# Minibinder mutations against ABC-three component system middle component 6

A lone tryptophan, the only one in the sequence, marks the binding site on ABC-three component system middle component 6, a protein from Bacillales. The site is mostly helical and mixes phenylalanines, leucines and threonines with acidic side chains. The binder is an 81-residue miniprotein that meets it with two helices.

Target sequence: MILPRKHIKLSESILGLSAVILSLIDKPISFDDLWNDFQVINNTKELPAFHDLDNFTLGLTFLFAIGAIKEGERGYIELCS

Starting binder sequence: NEKEKEKEKLERKQMREALRTYIKINKKLRKILEEAIKEVGEENEEAVFLLFLIFLIISLLIAKYLFKKAKKIVEEWEENN

Here is the predicted structure of the unmutated complex.
């Protein structure tokens, strides 16, 4: 066990997921395109619990709730300021 | 095979629709939060923090409800097909 942050709380797992999602949003992007980009990153690790659509959607929801992202025109997702 | 492709398509559709509903509700909740912060005064840091926590809890509970409902629709479809 070489990762001290591996004795993690659920929040650290969700924060990590949300951070990855946030890094993929550079310009306005659709939900489907963002999901596809996220899946490309998943090809480096096969951790089923962290990679399903439910977890992706939960991480995305957290970003909306804290105000890090917003819905733009035509339902595209974009960064807040 | 074809049934699994249909399930994935339905799941993605249901999650996308649930997220759109959540975004609409979250916009209204954020507006209410902004008005509440304005009423207590920005300098009242403890009250502002508590208002934000209440908003966050309500927003995430609504998301949990919407995604649970969407997932149930997919599960009921799978049982009947």
């Amino acid at each position: 066990m070489i990762l001290p942050r591996k004795h993690i709380k659920l929040s650290e797992s969700i924060l990590g997921l949300s951070a990855v999602i946030l890094s993929l949003i550079d310009k306005p992007i659709s939900f489907d395109d963002l999901w596809n980009d996220f899946q490309v990153i998943n090809n480096t690790k096969e951790l089923p619990a962290f990679h399903d659509l439910d977890n992706f959607t939960l991480g995305l929801t957290f970003l909306f709730a804290i105000g890090a992202i917003k819905e733009g025109e035509r339902g595209y997702i974009e960064l807040c300021s | 095979n074809e049934k699994e492709k249909e399930k994935e398509k339905l799941e993605r559709k249901q999650m996308r629709e649930a997220l759109r509903t959540y975004i609409k509700i979250n916009k209204k909740l954020r507006k209410i939060l902004e008005e509440a912060i304005k009423e207590v005064g920005e300098e009242n840091e403890e009250a502002v923090f508590l208002l934000f926590l209440i908003f966050l809890i309500i927003s995430l509970l609504i998301a949990k409800y919407l995604f649970k409902k969407a997932k149930k629709i997919v599960e009921e479809w799978e049982e009947n097909n």

Nothing here is measured in a lab: structures and outcomes alike are computed predictions. Each trial mutates the working design, meaning the best binder so far, and is compared with it.

## Trial 1: M15E and A63Q

M15E and A63Q on the target: a large predicted impairment. In the starting binder, M15 on helix 1 rests against target L53, and A63 on helix 2 against target T61. The variant cannot be placed reliably on the target, so its contacts are unknown. A charge beside a leucine could be costly, as could a longer polar side chain in an alanine's space. The starting binder remains the working design.

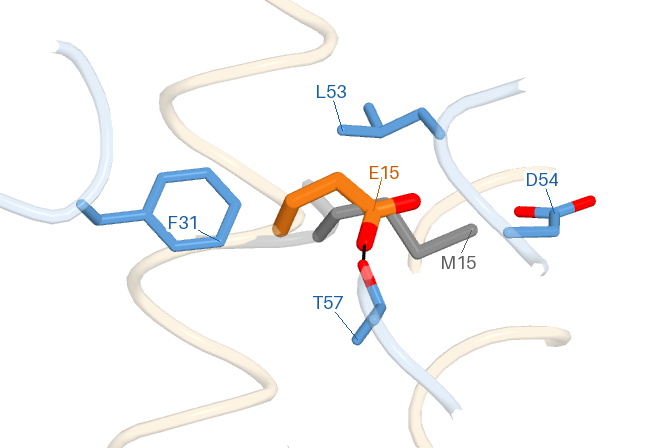
M15E near target F31, L53, D54 and T57, with the old side chain in gray, the new one in orange and the target's residues in blue. Only one of the repeated predictions is pictured each time, with dashes for its possible hydrogen bonds; only those that persist from model to model count as bonds in the text.

## Trial 2: Y22F

For predicted binding to the target, Y22F is beneficial. The tyrosine on helix 1 lies against target T61 and F64, while the phenylalanine keeps only T61. Elsewhere, binder F55 settles against target A65, and binder K71 against target D54. The mutation removes only a hydroxyl, which suggests that this largely nonpolar patch prefers a ring with no polar group to bury. Y22F is carried forward.

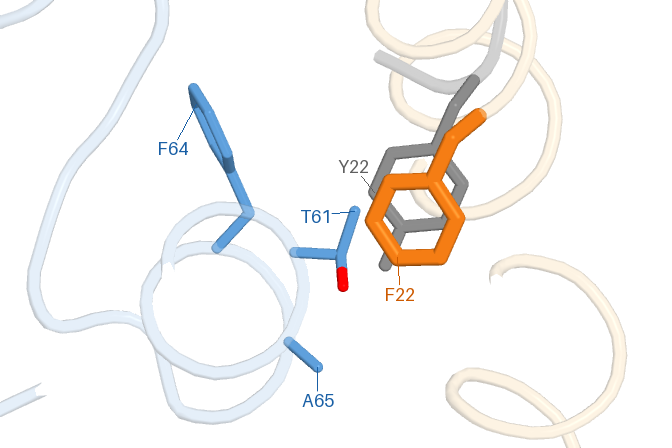
Y22F beside target T61, F64 and A65.

## Trial 3: R20F and K71R

With R20F and K71R, the binder is predicted to bind the target more readily. On helix 1, R20 only grazes target E71, whereas F20 lies against the target's strand residues E71 and G75. On helix 2, R71 keeps the lysine's salt bridge to target D54, though not its close packing. Binder L19 gains target L60, while binder I23 loses target E71 and binder L60 loses target F62.

Glycine leaves backbone exposed for a flat ring to cover, which may explain the gain, but neither mutation is tested alone. Both are carried forward.

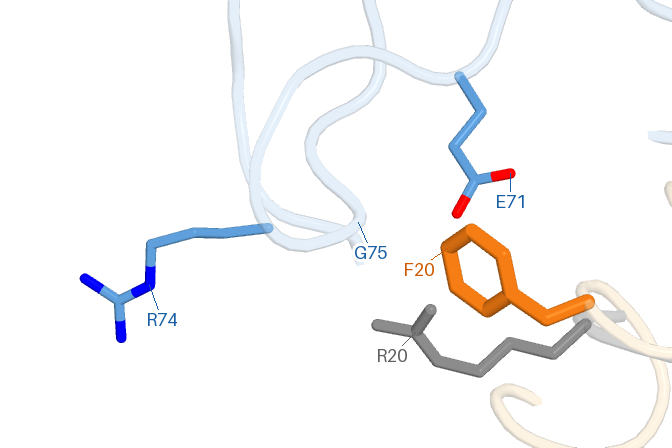
R20F beside target E71, R74 and G75.

## Trial 4: F20H and R30Y

F20H and R30Y, when placed in the working design, shift predicted binding sharply for the worse. H20 trades the phenylalanine's packing for a hydrogen bond to target E71. Further along helix 1, R30 donates hydrogen bonds to the backbone of target F64 and A65, while Y30 finds no lasting partner. Binder L19 loses target L60, and binder I23 and L60 regain target E71 and F62, respectively. A rigid ring may be a poor substitute for arginine here, though the two changes cannot be separated. Neither is kept.

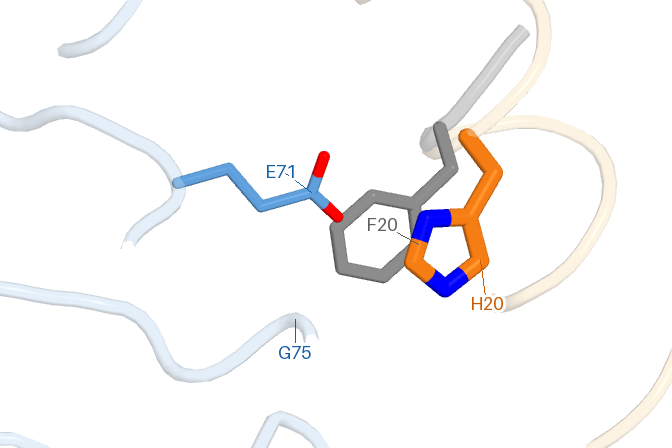
F20H beside target E71 and G75.

## Trial 5: R12P and L60F

R12P and L60F on the target: a predicted impairment. R12 on helix 1 forms a salt bridge with target D32 and leans on target W35; proline gives up both and touches target L53. On helix 2, F60 sits against target L58, which the leucine only brushes. Binder M15 also gains target D54, and binder K64 gains target L58. Proline lacks the backbone NH used in helical hydrogen bonding, so a strained helix may outweigh these additions. Both mutations are dropped.

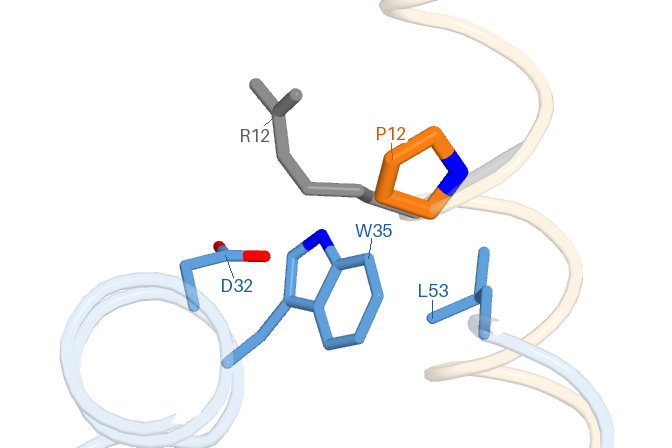
R12P beside target D32, W35 and L53.

## Trial 6: S59W and F67R

For modelled binding to the target, S59W with F67R is detrimental. Both lie on helix 2. W59 presses against target A65, which serine scarcely reaches. F67 covers target T57, L58 and T61, while R67 gives up T61 and forms a salt bridge with target D54. Binder M15 and L19 extend their contacts, but binder L56 loses target A65. One reading is that a charge over this threonine and leucine surface costs more than the salt bridge returns. The working design is unchanged.

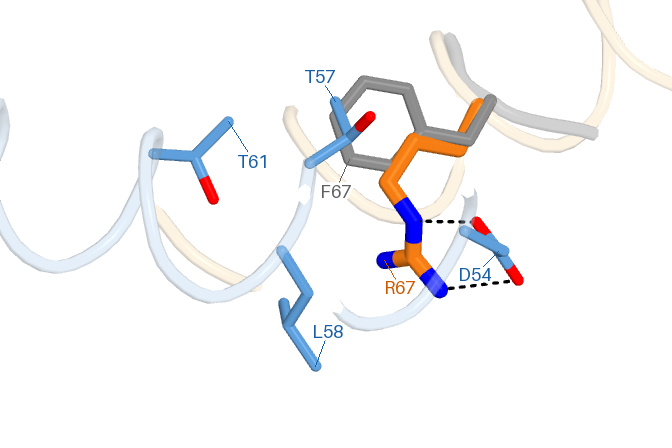
F67R beside target D54, T57, L58 and T61.

## Trial 7: M15Y and F55L

Carrying M15Y and F55L, the binder is expected to bind the target less readily. Y15 keeps methionine's contact with target L53, adds target D54 and T57, and hydrogen-bonds to that aspartate. On helix 2, L55 loses the phenylalanine's hold on target A65. Binder E11 and N26 gain contacts, but binder R30 loses its bond to target A65 and binder F67 slips off target L58. Leucine may be too short at 55, or tyrosine too bulky at 15. Neither is kept.

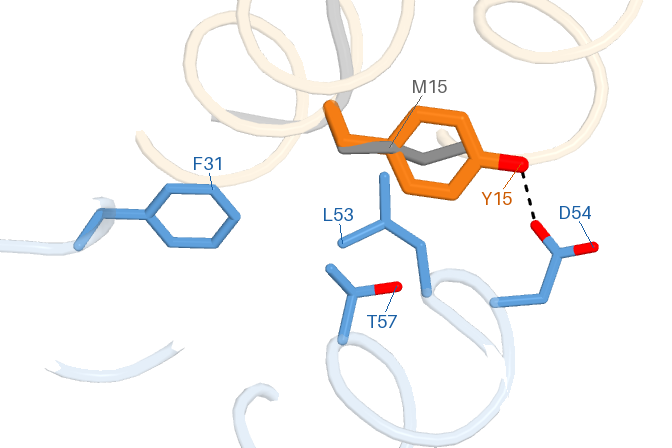
M15Y beside target F31, L53, D54 and T57.

## Trial 8: F55Y and F67I

F55Y and F67I, when placed in the working design, favorably shift predicted binding. Y55 still rests on target A65 and adds a hydrogen bond to its backbone. I67 retains target T57 and L58 and exchanges target T61 for D54. Binder M15 now also reaches target D54 and T57, and binder L19 reaches target T61.

The new hydroxyl has a polar partner, and the smaller side chain at 67 may let helix 1 sit closer. Either could account for the gain, and both mutations are carried forward.

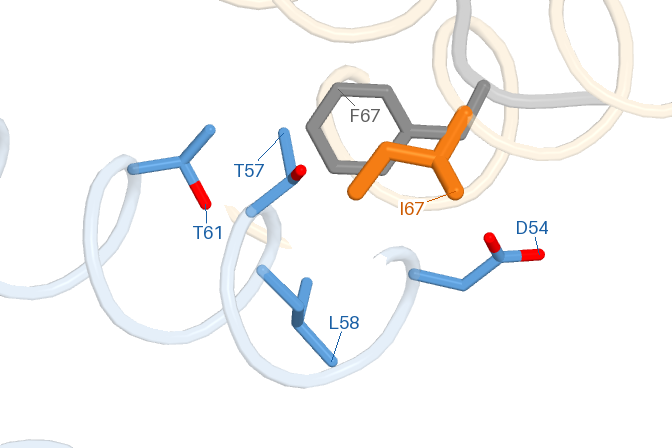
F67I beside target D54, T57, L58 and T61.

## Trial 9: N26F

N26F on the target: a predicted wash. Asparagine on helix 1 skims target F64 and A65, and phenylalanine makes fuller contact with both. However, binder L19 loses target T61, and binder R30 loses its hydrogen bond to target F64. The gains and losses plausibly cancel, and N26 stays.

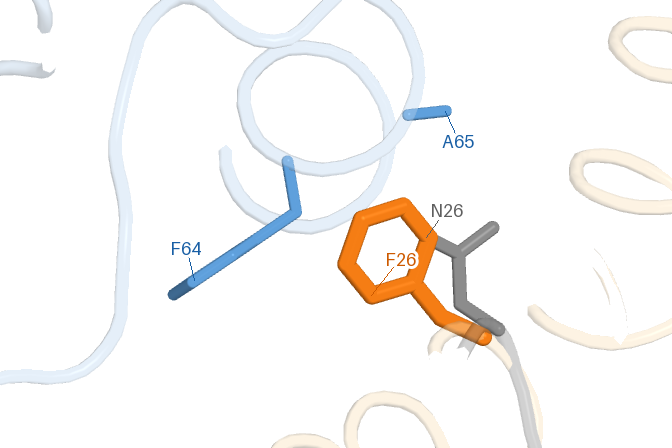
N26F beside target F64 and A65.

## Trial 10: M15H and S59W

For computed binding to the target, M15H with S59W is neutral. H15 keeps target L53 and hydrogen-bonds to target D54, but lacks methionine's packing against D54 and T57. W59 spreads over target L58, T61, F62 and A65 and hydrogen-bonds to the threonine, far exceeding serine's reach. Binder K27 loses its salt bridge to target E71, and binder L56 loses target A65. The added surface may merely offset these losses. Neither mutation is kept.

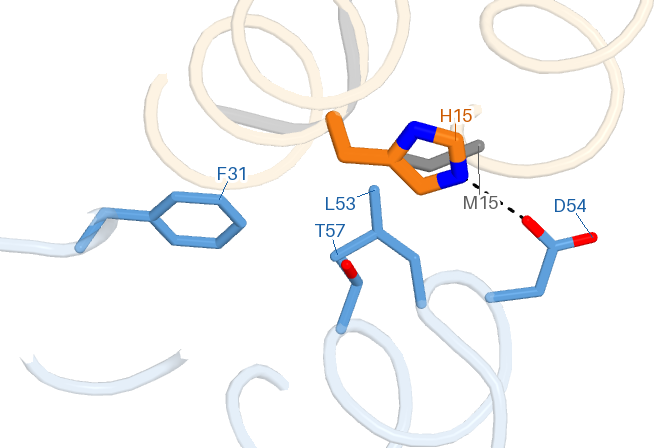
M15H beside target F31, L53, D54 and T57.

## Trial 11: K27N and I67V

With K27N and I67V, the binder is predicted to bind the target about as before. N27 on helix 1 gives up lysine's salt bridge to target E71 and finds no replacement. V67 touches target D54, T57 and L58, just as isoleucine does. This suggests that the salt bridge contributes little and that a smaller branched side chain suffices at 67. The working design stands.

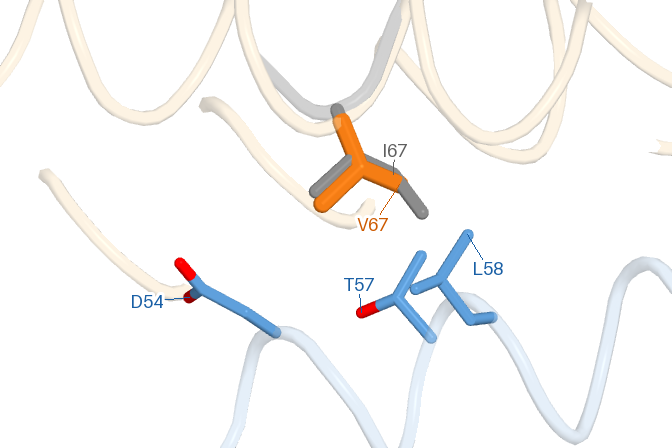
I67V beside target D54, T57 and L58.

## Trial 12: F20H and I23A

F20H and I23A, when placed in the working design, leave predicted binding about where it was. H20 again swaps packing for a hydrogen bond to target E71. On the same helix, I23 rests against target F64, which A23 hardly reaches. Binder M15 loses target D54, and binder K27 loses its salt bridge. Tolerance of histidine here points toward R30Y as the problem in trial 4, although the surrounding sequence differs. Neither mutation is kept.

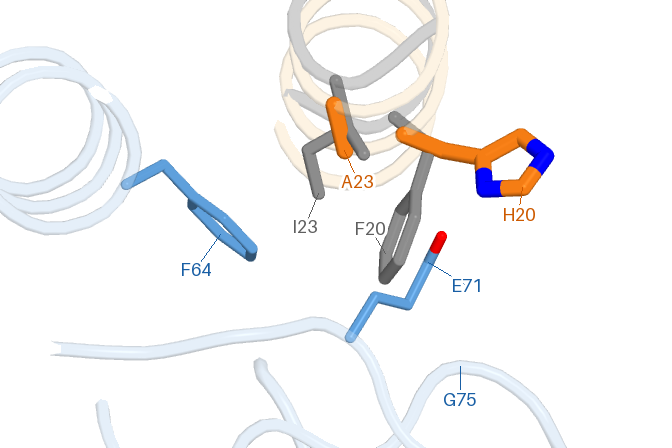
F20H and I23A beside target F64, E71 and G75.

## Trial 13: I23A and L60A

I23A and L60A on the target: probably a wash, by prediction. This time A23 maintains contact with target F64. Binder position 60 has no persistent partner as either leucine or alanine. Binder K27 loses target E71, and binder L56 loses target A65. Bulk appears unnecessary at both mutated positions, and the working design stays as it is.

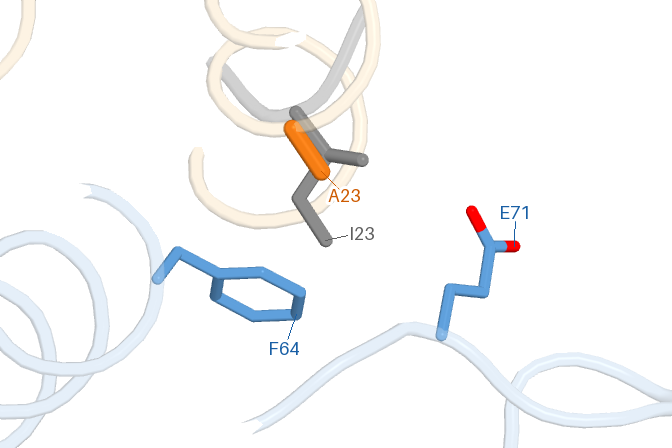
I23A beside target F64 and E71.

## Trial 14: E11D and R12A

For predicted binding to the target, E11D with R12A is neutral. Early in helix 1, D11 meets target L53 more fully than glutamate does, but sits near the like charge of target D54. A12 gives up arginine's contact with target W35. Binder M15 loses target D54, and binder R30 loses its bond to target F64. Arginine seems dispensable at 12, so trial 5 more likely reflects the proline or L60F. Neither mutation is kept.

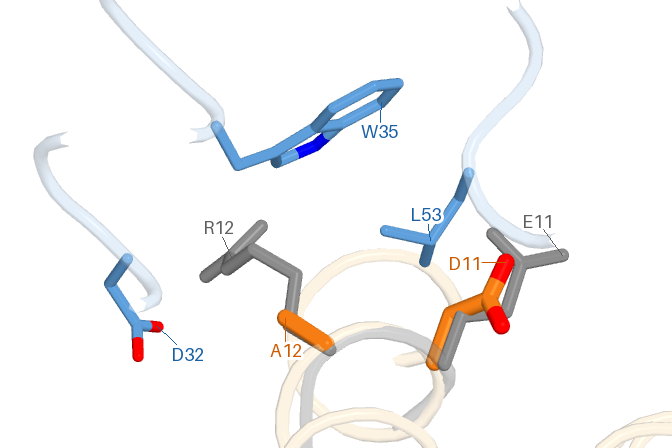
R12A and E11D beside target D32, W35 and L53.

## Trial 15: R12M and R16K

Given R12M and R16K, the binder is expected to bind the target much as before. R12 touches target W35, while M12 also nestles against target F31, D32 and L53. One helical turn along, K16 preserves arginine's contact with target F31 and its salt bridge to target D32. Binder M15 loses target T57 and binder L19 loses target T61, perhaps balancing the gains. Both arginines stay.

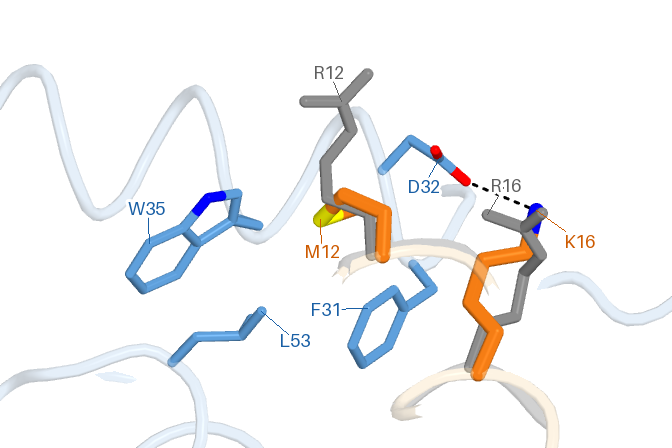
R12M and R16K beside target F31, D32, W35 and L53.

## Trial 16: K27G and R30I

K27G and R30I, when placed in the working design, leave modelled binding essentially unchanged. G27 loses the salt bridge to target E71, and I30 loses the hydrogen bonds to the backbone of target F64 and A65. Neither makes a lasting new contact, so the contacts do not explain the tolerance. The mutations are not carried forward.

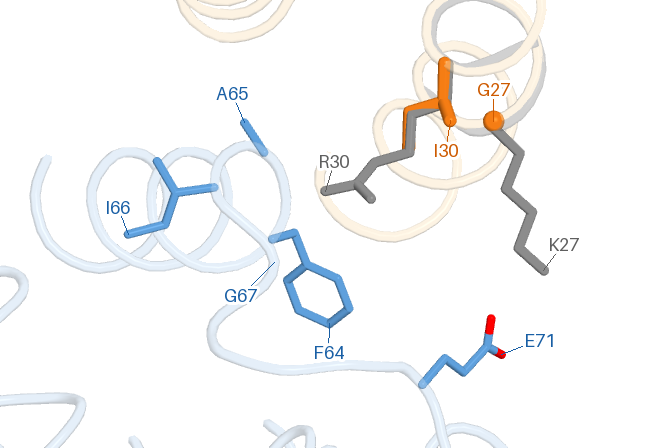
R30I and K27G beside target F64, A65, I66, G67 and E71.

## The design with R20F, Y22F, F55Y, F67I and K71R

The overall best design is the variant from trial 8. Its predicted binding is far better than that of the starting binder, and its interface is modelled with confidence.

Final binder sequence: NEKEKEKEKLERKQMREALFTFIKINKKLRKILEEAIKEVGEENEEAVFLLFLIYLIISLLIAKYLIKKARKIVEEWEENN

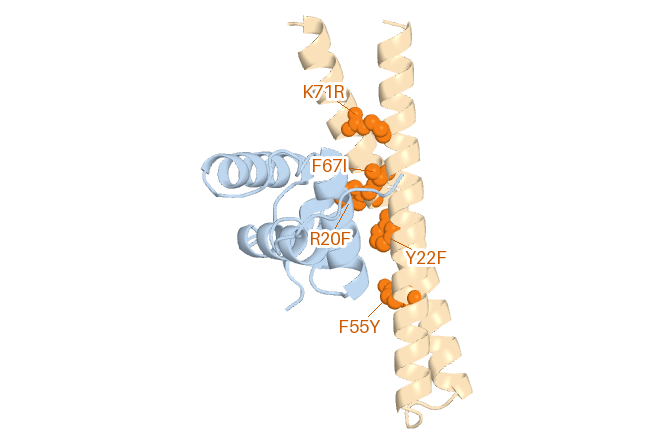
The whole final complex, with the target in pale blue, the binder in pale orange and the side chains that differ from the start as orange spheres.

## What this target wants from a binder

The predictions favor a nonpolar face along the target's surface from L53 to A65. Binder M15, L19 and F22 supply it from helix 1, with L56, A63 and I67 on helix 2. Phenylalanine over tyrosine at binder position 22 is the only gain isolated by a single mutation. The others come in pairs: a tyrosine at 55 that bonds to the backbone of target A65 together with a branched aliphatic residue at 67, and a phenylalanine at 20 over target E71 and G75 together with an arginine at 71 facing target D54.

Around this core, the predictions are permissive. Arginine or lysine at binder position 16 pairs with target D32, and binder positions 12, 23, 27 and 60 accept small side chains. Extra contact from binder positions 12, 26 or 59 brings no predicted gain in the variants tried.

The predictions most strongly disfavor M15E with A63Q and F20H with R30Y. They also argue against proline within helix 1, a charge at binder position 67, and M15Y with F55L, although each of these warnings rests on paired mutations.